The target is ferredoxin from Sporocytophaga: MVNQDELIEILSACSVVCKKCAAACLMENNFEKYSICARLNLDCAGITNITGELSVRGSAVLYKQLEVCIEICRLCAEECENHPEIPLCKSCAEICYRCQRDCESYNHQHSI

The starting binder is a nanobody, numbered sequentially along its chain: QVQLVESGGGLVQAGDSLRLSCAASGRTFDLKNMAWFRQAPGKEREFVAAIRLKTGFTYYADSVRGRFTISKDNAKNTVNLRMNSLKSEDTAIYYCAAADEKPYGSIYDEDGYDYWGQGTQVTVSS

A model of the two together, with the target as the first chain:
Amino acid sequence: MVNQDELIEILSACSVVCKKCAAACLMENNFEKYSICARLNLDCAGITNITGELSVRGSAVLYKQLEVCIEICRLCAEECENHPEIPLCKSCAEICYRCQRDCESYNHQHSI
Amino acid sequence: QVQLVESGGGLVQAGDSLRLSCAASGRTFDLKNMAWFRQAPGKEREFVAAIRLKTGFTYYADSVRGRFTISKDNAKNTVNLRMNSLKSEDTAIYYCAAADEKPYGSIYDEDGYDYWGQGTQVTVSS
Repeated sequence: MVNQDELIEILSACSVVCKKCAAACLMENNFEKYSICARLNLDCAGITNITGELSVRGSAVLYKQLEVCIEICRLCAEECENHPEIPLCKSCAEICYRCQRDCESYNHQHSI
Repeated sequence: QVQLVESGGGLVQAGDSLRLSCAASGRTFDLKNMAWFRQAPGKEREFVAAIRLKTGFTYYADSVRGRFTISKDNAKNTVNLRMNSLKSEDTAIYYCAAADEKPYGSIYDEDGYDYWGQGTQVTVSS
């Protein structure tokens, strides 16, 4: 079971790691190889951040947003796994999969 | 078809270490993921650890992170689970699982794995 504080913590941690991973991807001198990873990490960073804000204030749209958050965390983690040469991508894949699972658990607990 | 055979289970005391091995045979070239699951008496089977065979990325359940290590031995088509600091709550049948295609979002779910071993018993006495 995942409570609100635990959810907010993983969302915040995931957002920070995704920002760092995006920066690492953008610093590589190979735009074609890393552009998708950078974009997914930026999307995930933004979406996890807003999801945390909606959770804190009990937004009416939180559970719809959690569905989006679950999807982007999965996509980001899967893309990070394609880049083992970037050490941050391993950490990012791990945190994004954990964030996905916690969001799924939280959403299931409050689903009607 | 792929066959998985677990070994290394046994009876140990709390605080001990144990190493499980899973040997894969058959049509193993297409395997992408291998994992360990466990089932305690009266409980549902739960995820323990997984490894992406191509990249070596590893993933762990929260309950075992820091204590267990999954690794692969490419020369023997073998995946190992080194279990340190064992607790009585680690008592379970441990199953090796494998998938030849990675389902999105299912590394933790048993439904994402196509092949299963027979299991090996680990018992941790307190």

Every effect reported rests on how a predicted interface is rated, so structures and outcomes alike are computed rather than measured.

The first design changes binder Thr58 to Tyr in CDR2 and Tyr108 to Gln in CDR3. Thr58 only grazes target Lys90, while Tyr108 lies against target Tyr97 and Arg101. When assessed, the binder is predicted to underperform the starting design by a wide margin, and both substitutions are dropped. No reliable binding pose emerges. Losing the aromatic ring at 108 may be responsible, as may the added bulk at 58.

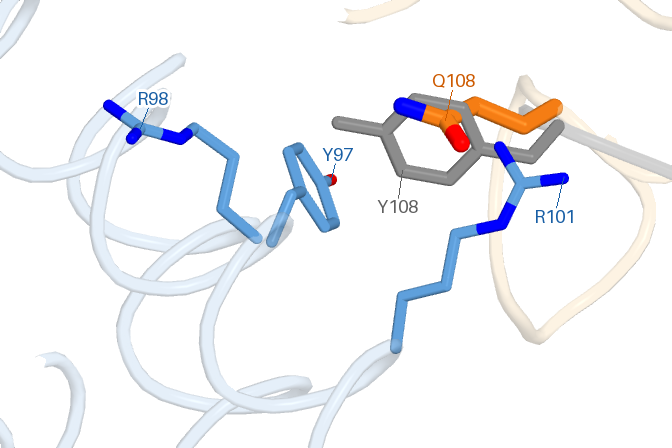
Tyr108 to Gln, overlaid on the earlier pose near target Tyr97, Arg98 and Arg101, with the old side chain gray, the new one orange and target residues blue. Each close-up shows one of several predicted models, with close polar atoms joined by dashes; the discussion ignores those that don't recur across predictions.

The next design changes Lys102 to Arg and Tyr108 to Gly in the binder's CDR3. Lys102 has no persistent partner, whereas Tyr108 meets target Tyr97 and Arg101. The predicted effect is strongly unfavorable for binding, and the starting design stands. The binder cannot be placed with confidence. Both designs lacking the Tyr108 ring fare badly, which suggests that it matters, although neither isolates it.

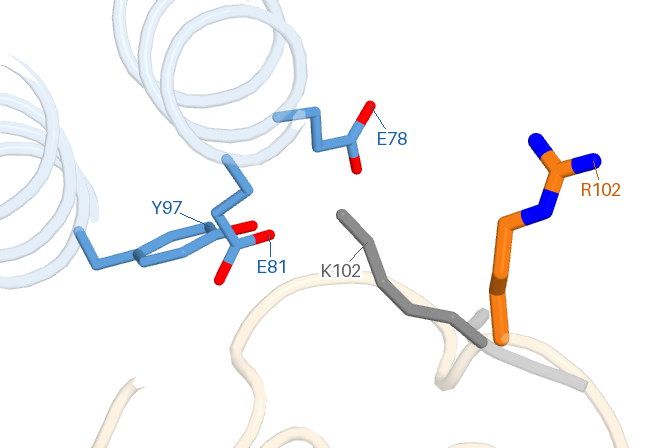
Lys102 to Arg, overlaid on the earlier pose, with target Glu78, Glu81 and Tyr97.

In CDR2, binder Phe57 to His is paired with Tyr59 to Trp. Phe57 rests on target Glu81, Pro84, Lys90 and Ala93, while Tyr59 hydrogen-bonds to Glu81 and contacts Glu94 and Tyr97. Predicted binding worsens sharply, and the pair is discarded. The pose is uncertain, but histidine is more polar than phenylalanine and tryptophan lacks tyrosine's hydroxyl, so either could disturb this patch.

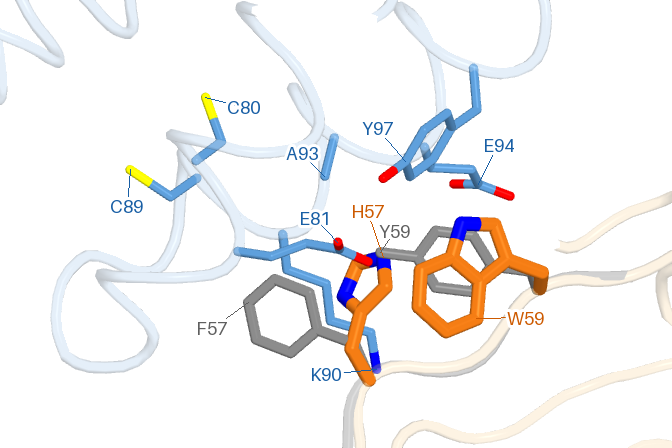
Phe57 to His and Tyr59 to Trp, overlaid on the earlier pose, with target Cys80, Glu81, Cys89, Lys90, Ala93, Glu94 and Tyr97.

Consider binder Arg52 to Leu with Phe57 to Tyr. Arg52, also in CDR2, forms a salt bridge with target Glu81 and a hydrogen bond to Tyr97, and Phe57 touches the same glutamate. The pair is expected to weaken binding greatly and is not kept. No dependable pose results. Leucine can make neither polar interaction, and the added hydroxyl at 57 may be hard to accommodate.

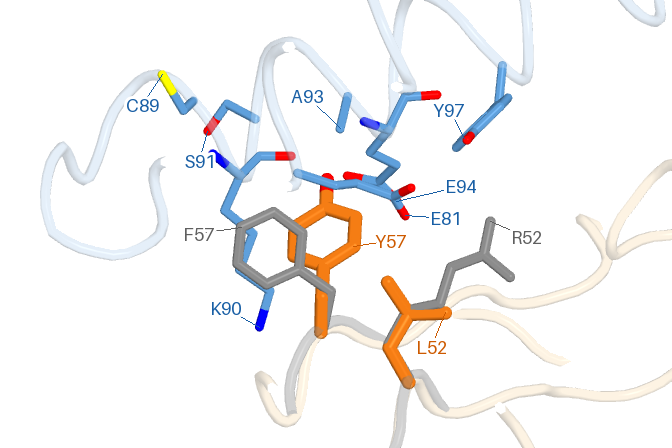
Phe57 to Tyr and Arg52 to Leu, overlaid on the earlier pose, with target Glu81, Cys89, Lys90, Ser91, Ala93, Glu94 and Tyr97.

Binder Arg52 to Glu and Tyr104 to Leu alter the partner of target Glu81 and a CDR3 ring that leans on target Glu78. This binder is predicted to fall far short of the starting design and is set aside. Its placement is unresolved. A likely cause is charge reversal, which would turn attraction to Glu81 into repulsion, though the leucine may contribute.

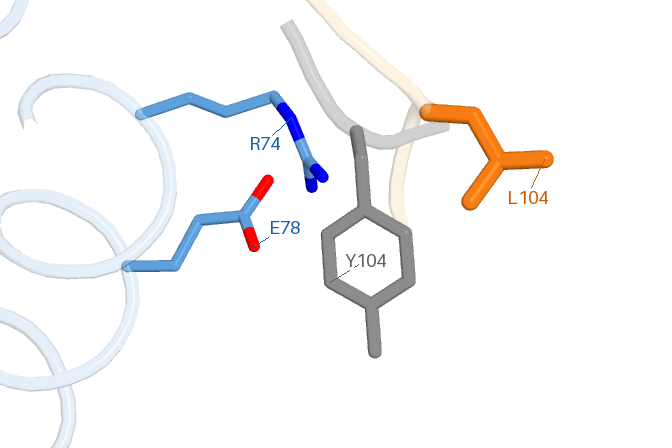
Tyr104 to Leu, overlaid on the earlier pose, with target Arg74 and Glu78.

Binder Pro103 to Leu and Ile107 to Phe change CDR3 residues that make no lasting contact with the target. The computed effect is strongly favorable for binding, and this becomes the best design so far. Phe107 now lies against target Tyr97, taking over that contact from binder Tyr108, and binder Phe57 gains target Cys80. Leu103 still has no regular partner. Aromatic packing on Tyr97 plausibly explains the gain, but removing the proline could also let the loop settle differently.

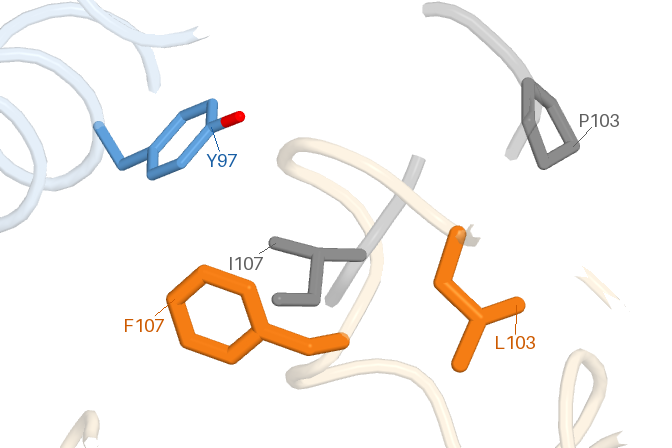
Ile107 to Phe and Pro103 to Leu, with target Tyr97.

On this new background, binder Phe57 to Ile accompanies Tyr59 to Pro. Phe57 sits among target Cys80, Glu81, Pro84, Cys89, Lys90 and Ala93, and Tyr59 hydrogen-bonds to Glu81. Modelled binding deteriorates greatly, so neither substitution is retained. There is no trustworthy pose to inspect. Branched isoleucine may fit poorly where a flat ring lay, while proline removes the hydroxyl and could distort the backbone.

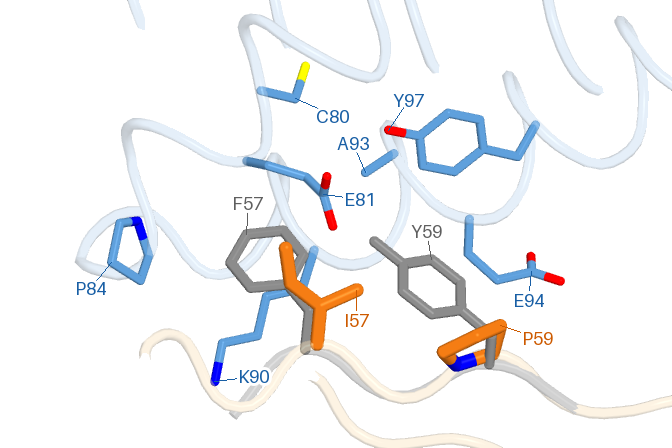
Phe57 to Ile and Tyr59 to Pro, overlaid on the earlier pose, with target Cys80, Glu81, Pro84, Lys90, Ala93, Glu94 and Tyr97.

Take binder Arg52 to Tyr with Phe57 to Tyr, which changes the residue salt-bridged to target Glu81 and the ring beside target Cys80 and Pro84. The pair is predicted to worsen binding severely and is rejected. The complex is poorly defined. Tyrosine can donate a hydrogen bond but has no positive charge to offer Glu81, and a hydroxyl at 57 may suit its largely nonpolar surroundings poorly.

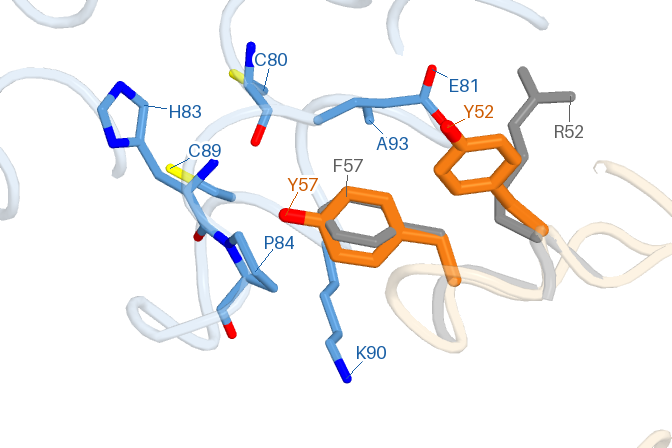
Phe57 to Tyr and Arg52 to Tyr, overlaid on the earlier pose, with target Cys80, Glu81, His83, Pro84, Cys89, Lys90 and Ala93.

Another design changes binder Thr55 to Ala in CDR2 and Phe107 to Tyr. Thr55 touches target Pro84, and Phe107 touches target Tyr97. The binder is predicted to perform much like the best design so far, which stays in place. Both contacts survive, and Tyr107 adds a hydrogen bond to target Arg101. That bond brings no evident net gain, perhaps because it merely replaces bonds to water.

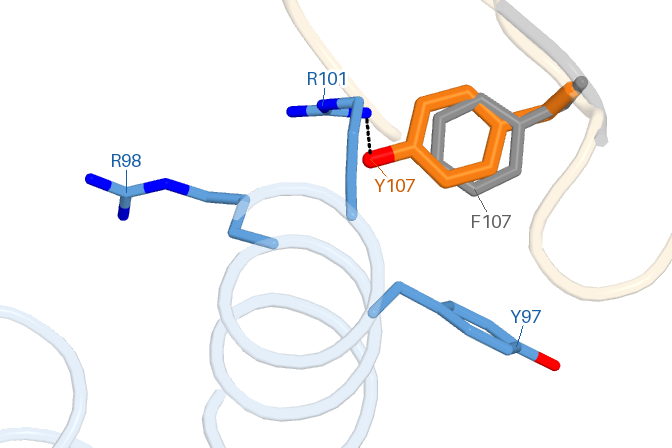
Phe107 to Tyr, with target Tyr97, Arg98 and Arg101.

In CDR3, binder Tyr104 to Ser is combined with Gly105 to Asp. Tyr104 rests against target Glu78, and Gly105 only brushes target Tyr97. The predicted effect is favorable for binding, and both substitutions are carried forward. Ser104 keeps the contact with Glu78 and adds a hydrogen bond to it. Asp105 reaches target Arg74, Tyr97 and Gln100, hydrogen-bonding to the glutamine. These interactions appear to outweigh its closeness to the like charge of target Glu104.

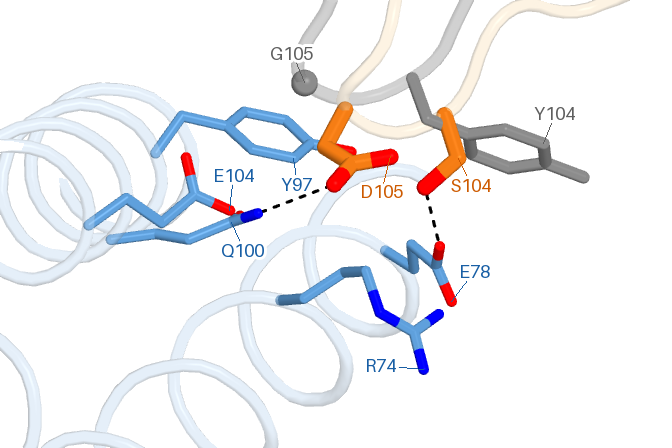
Gly105 to Asp and Tyr104 to Ser, with target Arg74, Glu78, Tyr97, Gln100 and Glu104.

Binder Gly56 to Ser and Asp105 to Thr follow. Gly56, in CDR2, scarcely reaches target Lys90, while Asp105 holds the hydrogen bond to target Gln100. Predicted binding worsens, and the design is dropped. Ser56 remains marginal, and Thr105 still meets target Arg74, Tyr97 and Gln100 but loses the hydrogen bond. That loss may account for the decline, which occurs despite a new salt bridge from binder Lys102 to target Glu81.

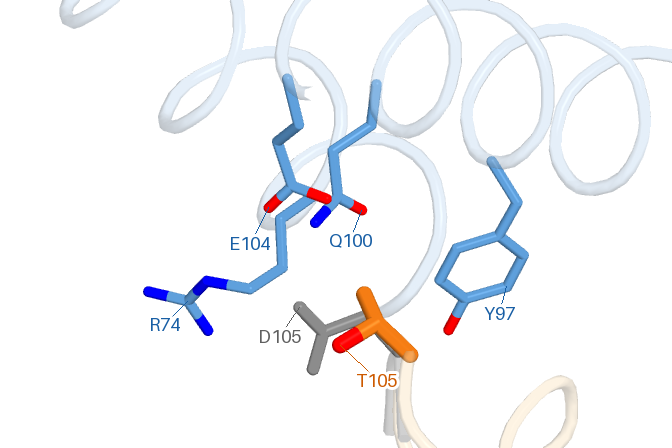
Asp105 to Thr, with target Arg74, Tyr97, Gln100 and Glu104.

Consider next binder Arg52 to His with Phe57 to Asp. Arg52 bonds to target Glu81 and Tyr97, and Phe57 covers the patch around target Pro84 and Ala93. The substitutions are expected to impair binding greatly and are not adopted. No convincing pose is found. Histidine is shorter than arginine and mostly neutral, and aspartate would bring a negative charge close to Glu81, so both are plausible causes.

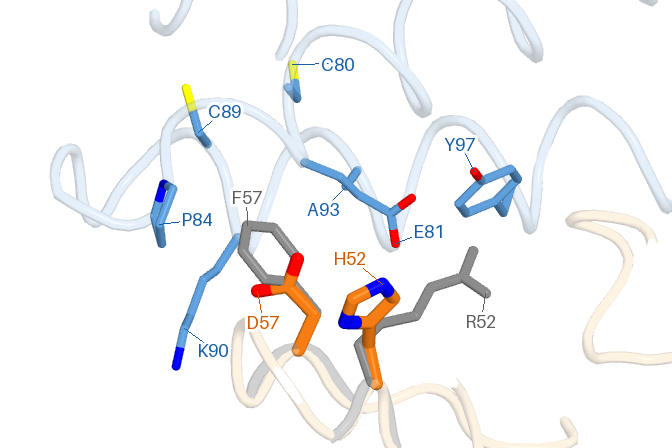
Phe57 to Asp and Arg52 to His, overlaid on the earlier pose, with target Cys80, Glu81, Pro84, Cys89, Lys90, Ala93 and Tyr97.

Binder Arg52 to Tyr is now paired with Asp105 to Asn. The arginine engages target Glu81 and Tyr97, and the aspartate meets target Arg74, Tyr97 and Gln100. This binder is predicted to perform far below the best design so far and is discarded. Its orientation is uncertain. Since asparagine retains aspartate's shape and can still hydrogen-bond, losing the arginine seems the likelier cause.

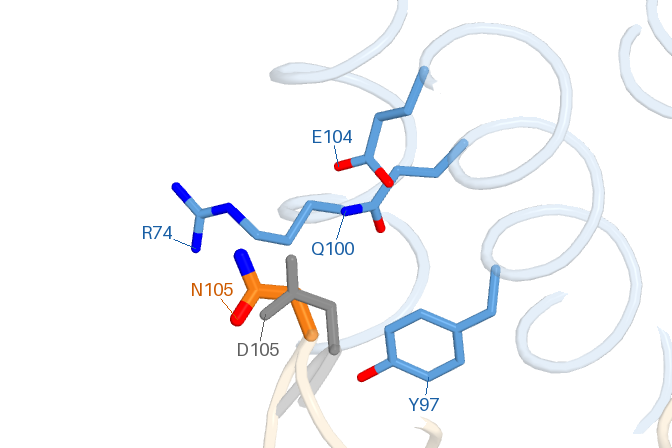
Asp105 to Asn, overlaid on the earlier pose, with target Arg74, Tyr97, Gln100 and Glu104.

The next design changes binder Asp30 to Ser in CDR1 and Asp105 to Gly. Asp30 has no stable contact with the target, whereas Asp105 touches target Arg74, Tyr97 and Gln100. The computed effect is unfavorable for binding, so both aspartates stay. Ser30 also lacks a partner, Gly105 merely skims Tyr97 and Gln100, and binder Thr55 loses target Pro84. Because binder Ser104 is still present, the result suggests that Asp105 contributed to the earlier gain.

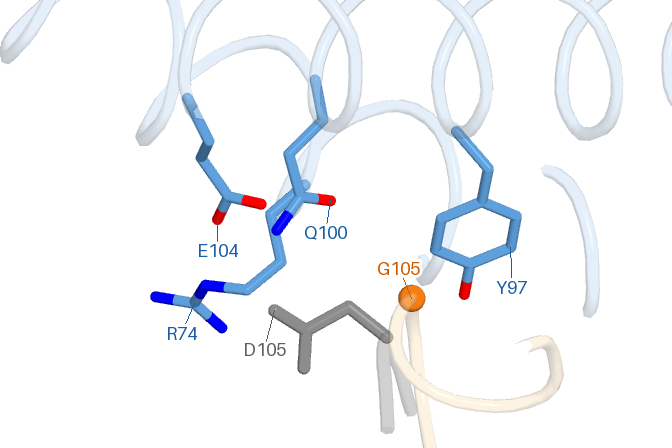
Asp105 to Gly, with target Arg74, Tyr97, Gln100 and Glu104.

Binder Arg52 to Lys comes with Ser104 to Thr. Arg52 bonds to target Glu81 and Tyr97, and Ser104 to target Glu78. Predicted binding falls steeply, and neither is kept. Lys52 preserves the salt bridge but not the hydrogen bond to Tyr97, and Thr104 has no consistent contact. Binder Thr55 also loses target Pro84, and binder Phe57 loses target Cys80 and Cys89. Positive charge alone may therefore be insufficient at 52, although the change at 104 could share the blame.

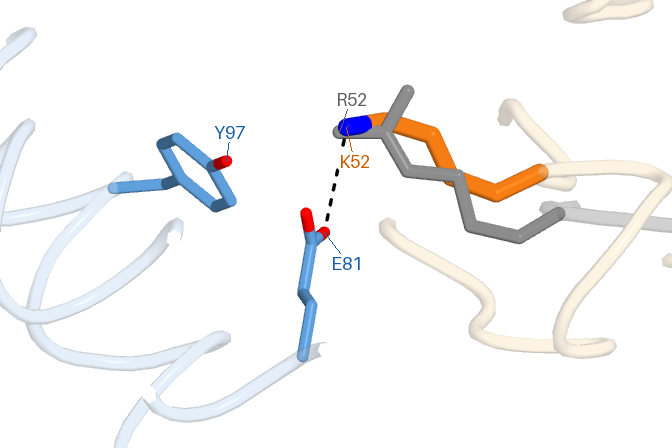
Arg52 to Lys, with target Glu81 and Tyr97.

Take binder Phe57 to Tyr with Tyr59 to His. Phe57 occupies the patch by target Cys80 and Cys89, while Tyr59 hydrogen-bonds to target Glu81 and lies along Ala93, Glu94 and Tyr97. The pair is predicted to reduce binding greatly and is left behind. No pose is well supported. Histidine may be too short to reach Glu81, and every design with Tyr57 has fared badly, though always alongside another substitution.

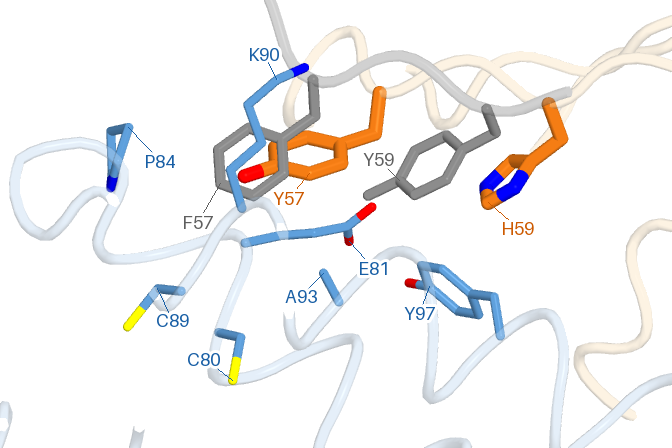
Phe57 to Tyr and Tyr59 to His, with target Cys80, Glu81, Pro84, Cys89, Lys90, Ala93 and Tyr97.

Binder Phe57 to Ile is combined with Lys102 to Leu. Phe57 covers the same patch, whereas Lys102 only lightly touches target Glu81 and Asn82. The binder is predicted to underperform the best design so far by a large margin and is rejected. It cannot be positioned reliably. Given how little Lys102 touches, the missing ring at 57 is the more probable explanation.

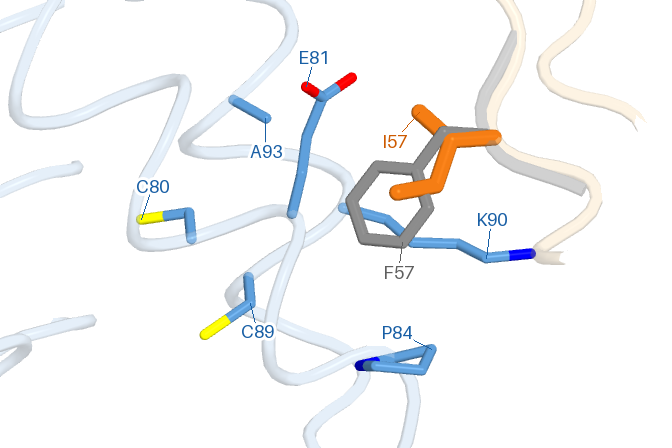
Phe57 to Ile, overlaid on the earlier pose, with target Cys80, Glu81, Pro84, Cys89, Lys90 and Ala93.

Binder Thr55 to Gly in CDR2 is paired with Ser106 to Arg in CDR3. Thr55 rests on target Pro84, and Ser106 has no regular partner. The predicted effect is favorable for binding, and both are retained. Gly55 makes a backbone hydrogen bond to target Lys90, and binder Arg52 now presses against target Glu81, while binder Phe57 loses target Cys89. Glycine may free the loop to form the new bond. Arg106 makes no persistent contact, so the contacts do not explain any part it plays.

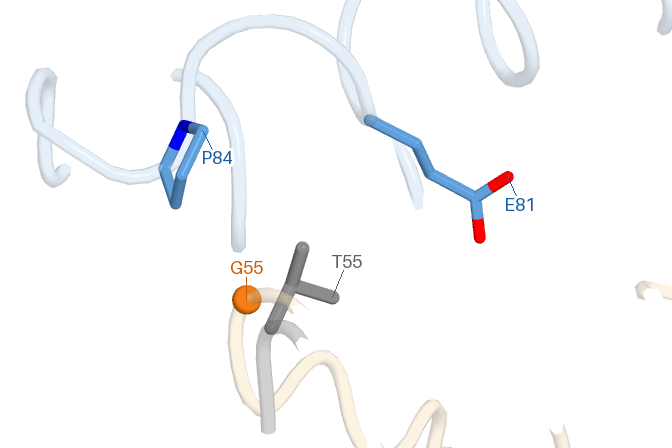
Thr55 to Gly, with target Glu81 and Pro84.

This design is the best overall: QVQLVESGGGLVQAGDSLRLSCAASGRTFDLKNMAWFRQAPGKEREFVAAIRLKGGFTYYADSVRGRFTISKDNAKNTVNLRMNSLKSEDTAIYYCAAADEKLSDRFYDEDGYDYWGQGTQVTVSS

It carries Thr55 to Gly, Pro103 to Leu, Tyr104 to Ser, Gly105 to Asp, Ser106 to Arg and Ile107 to Phe. It is predicted to bind far better than the starting design, and its interface is modelled with confidence.

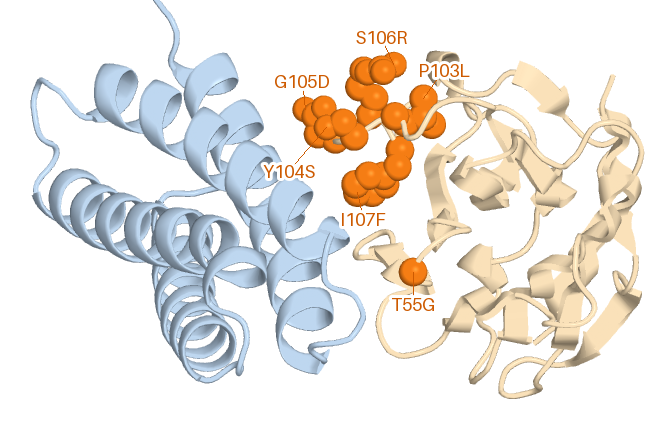
The whole final complex, with the target pale blue, the binder pale orange and side chains that differ from the start as orange spheres.

The predictions favor a binder organized around target Glu81 and Tyr97. In CDR2, this means Arg52 for a salt bridge to the first and a hydrogen bond to the second, Phe57 for a nonpolar ring against target Cys80, Pro84 and Ala93, and Tyr59 for a hydroxyl that reaches Glu81. In the final model, binder Lys102 also pairs with Glu81, and framework Arg65, never varied, pairs with target Glu94.

Around this core, the favored binder has phenylalanine or tyrosine at 107 against target Tyr97, Tyr108 against target Arg101, and short hydrogen-bonding side chains, Ser104 and Asp105, facing target Glu78 and Gln100. A flexible Gly55 offers its backbone to target Lys90. The predictions argue against replacing binder Arg52, Phe57 or Tyr59, even with similar residues, against removing the ring at 108, and against giving up the hydrogen bond at 105. Because substitutions always come in pairs, each of these single-position preferences remains an inference.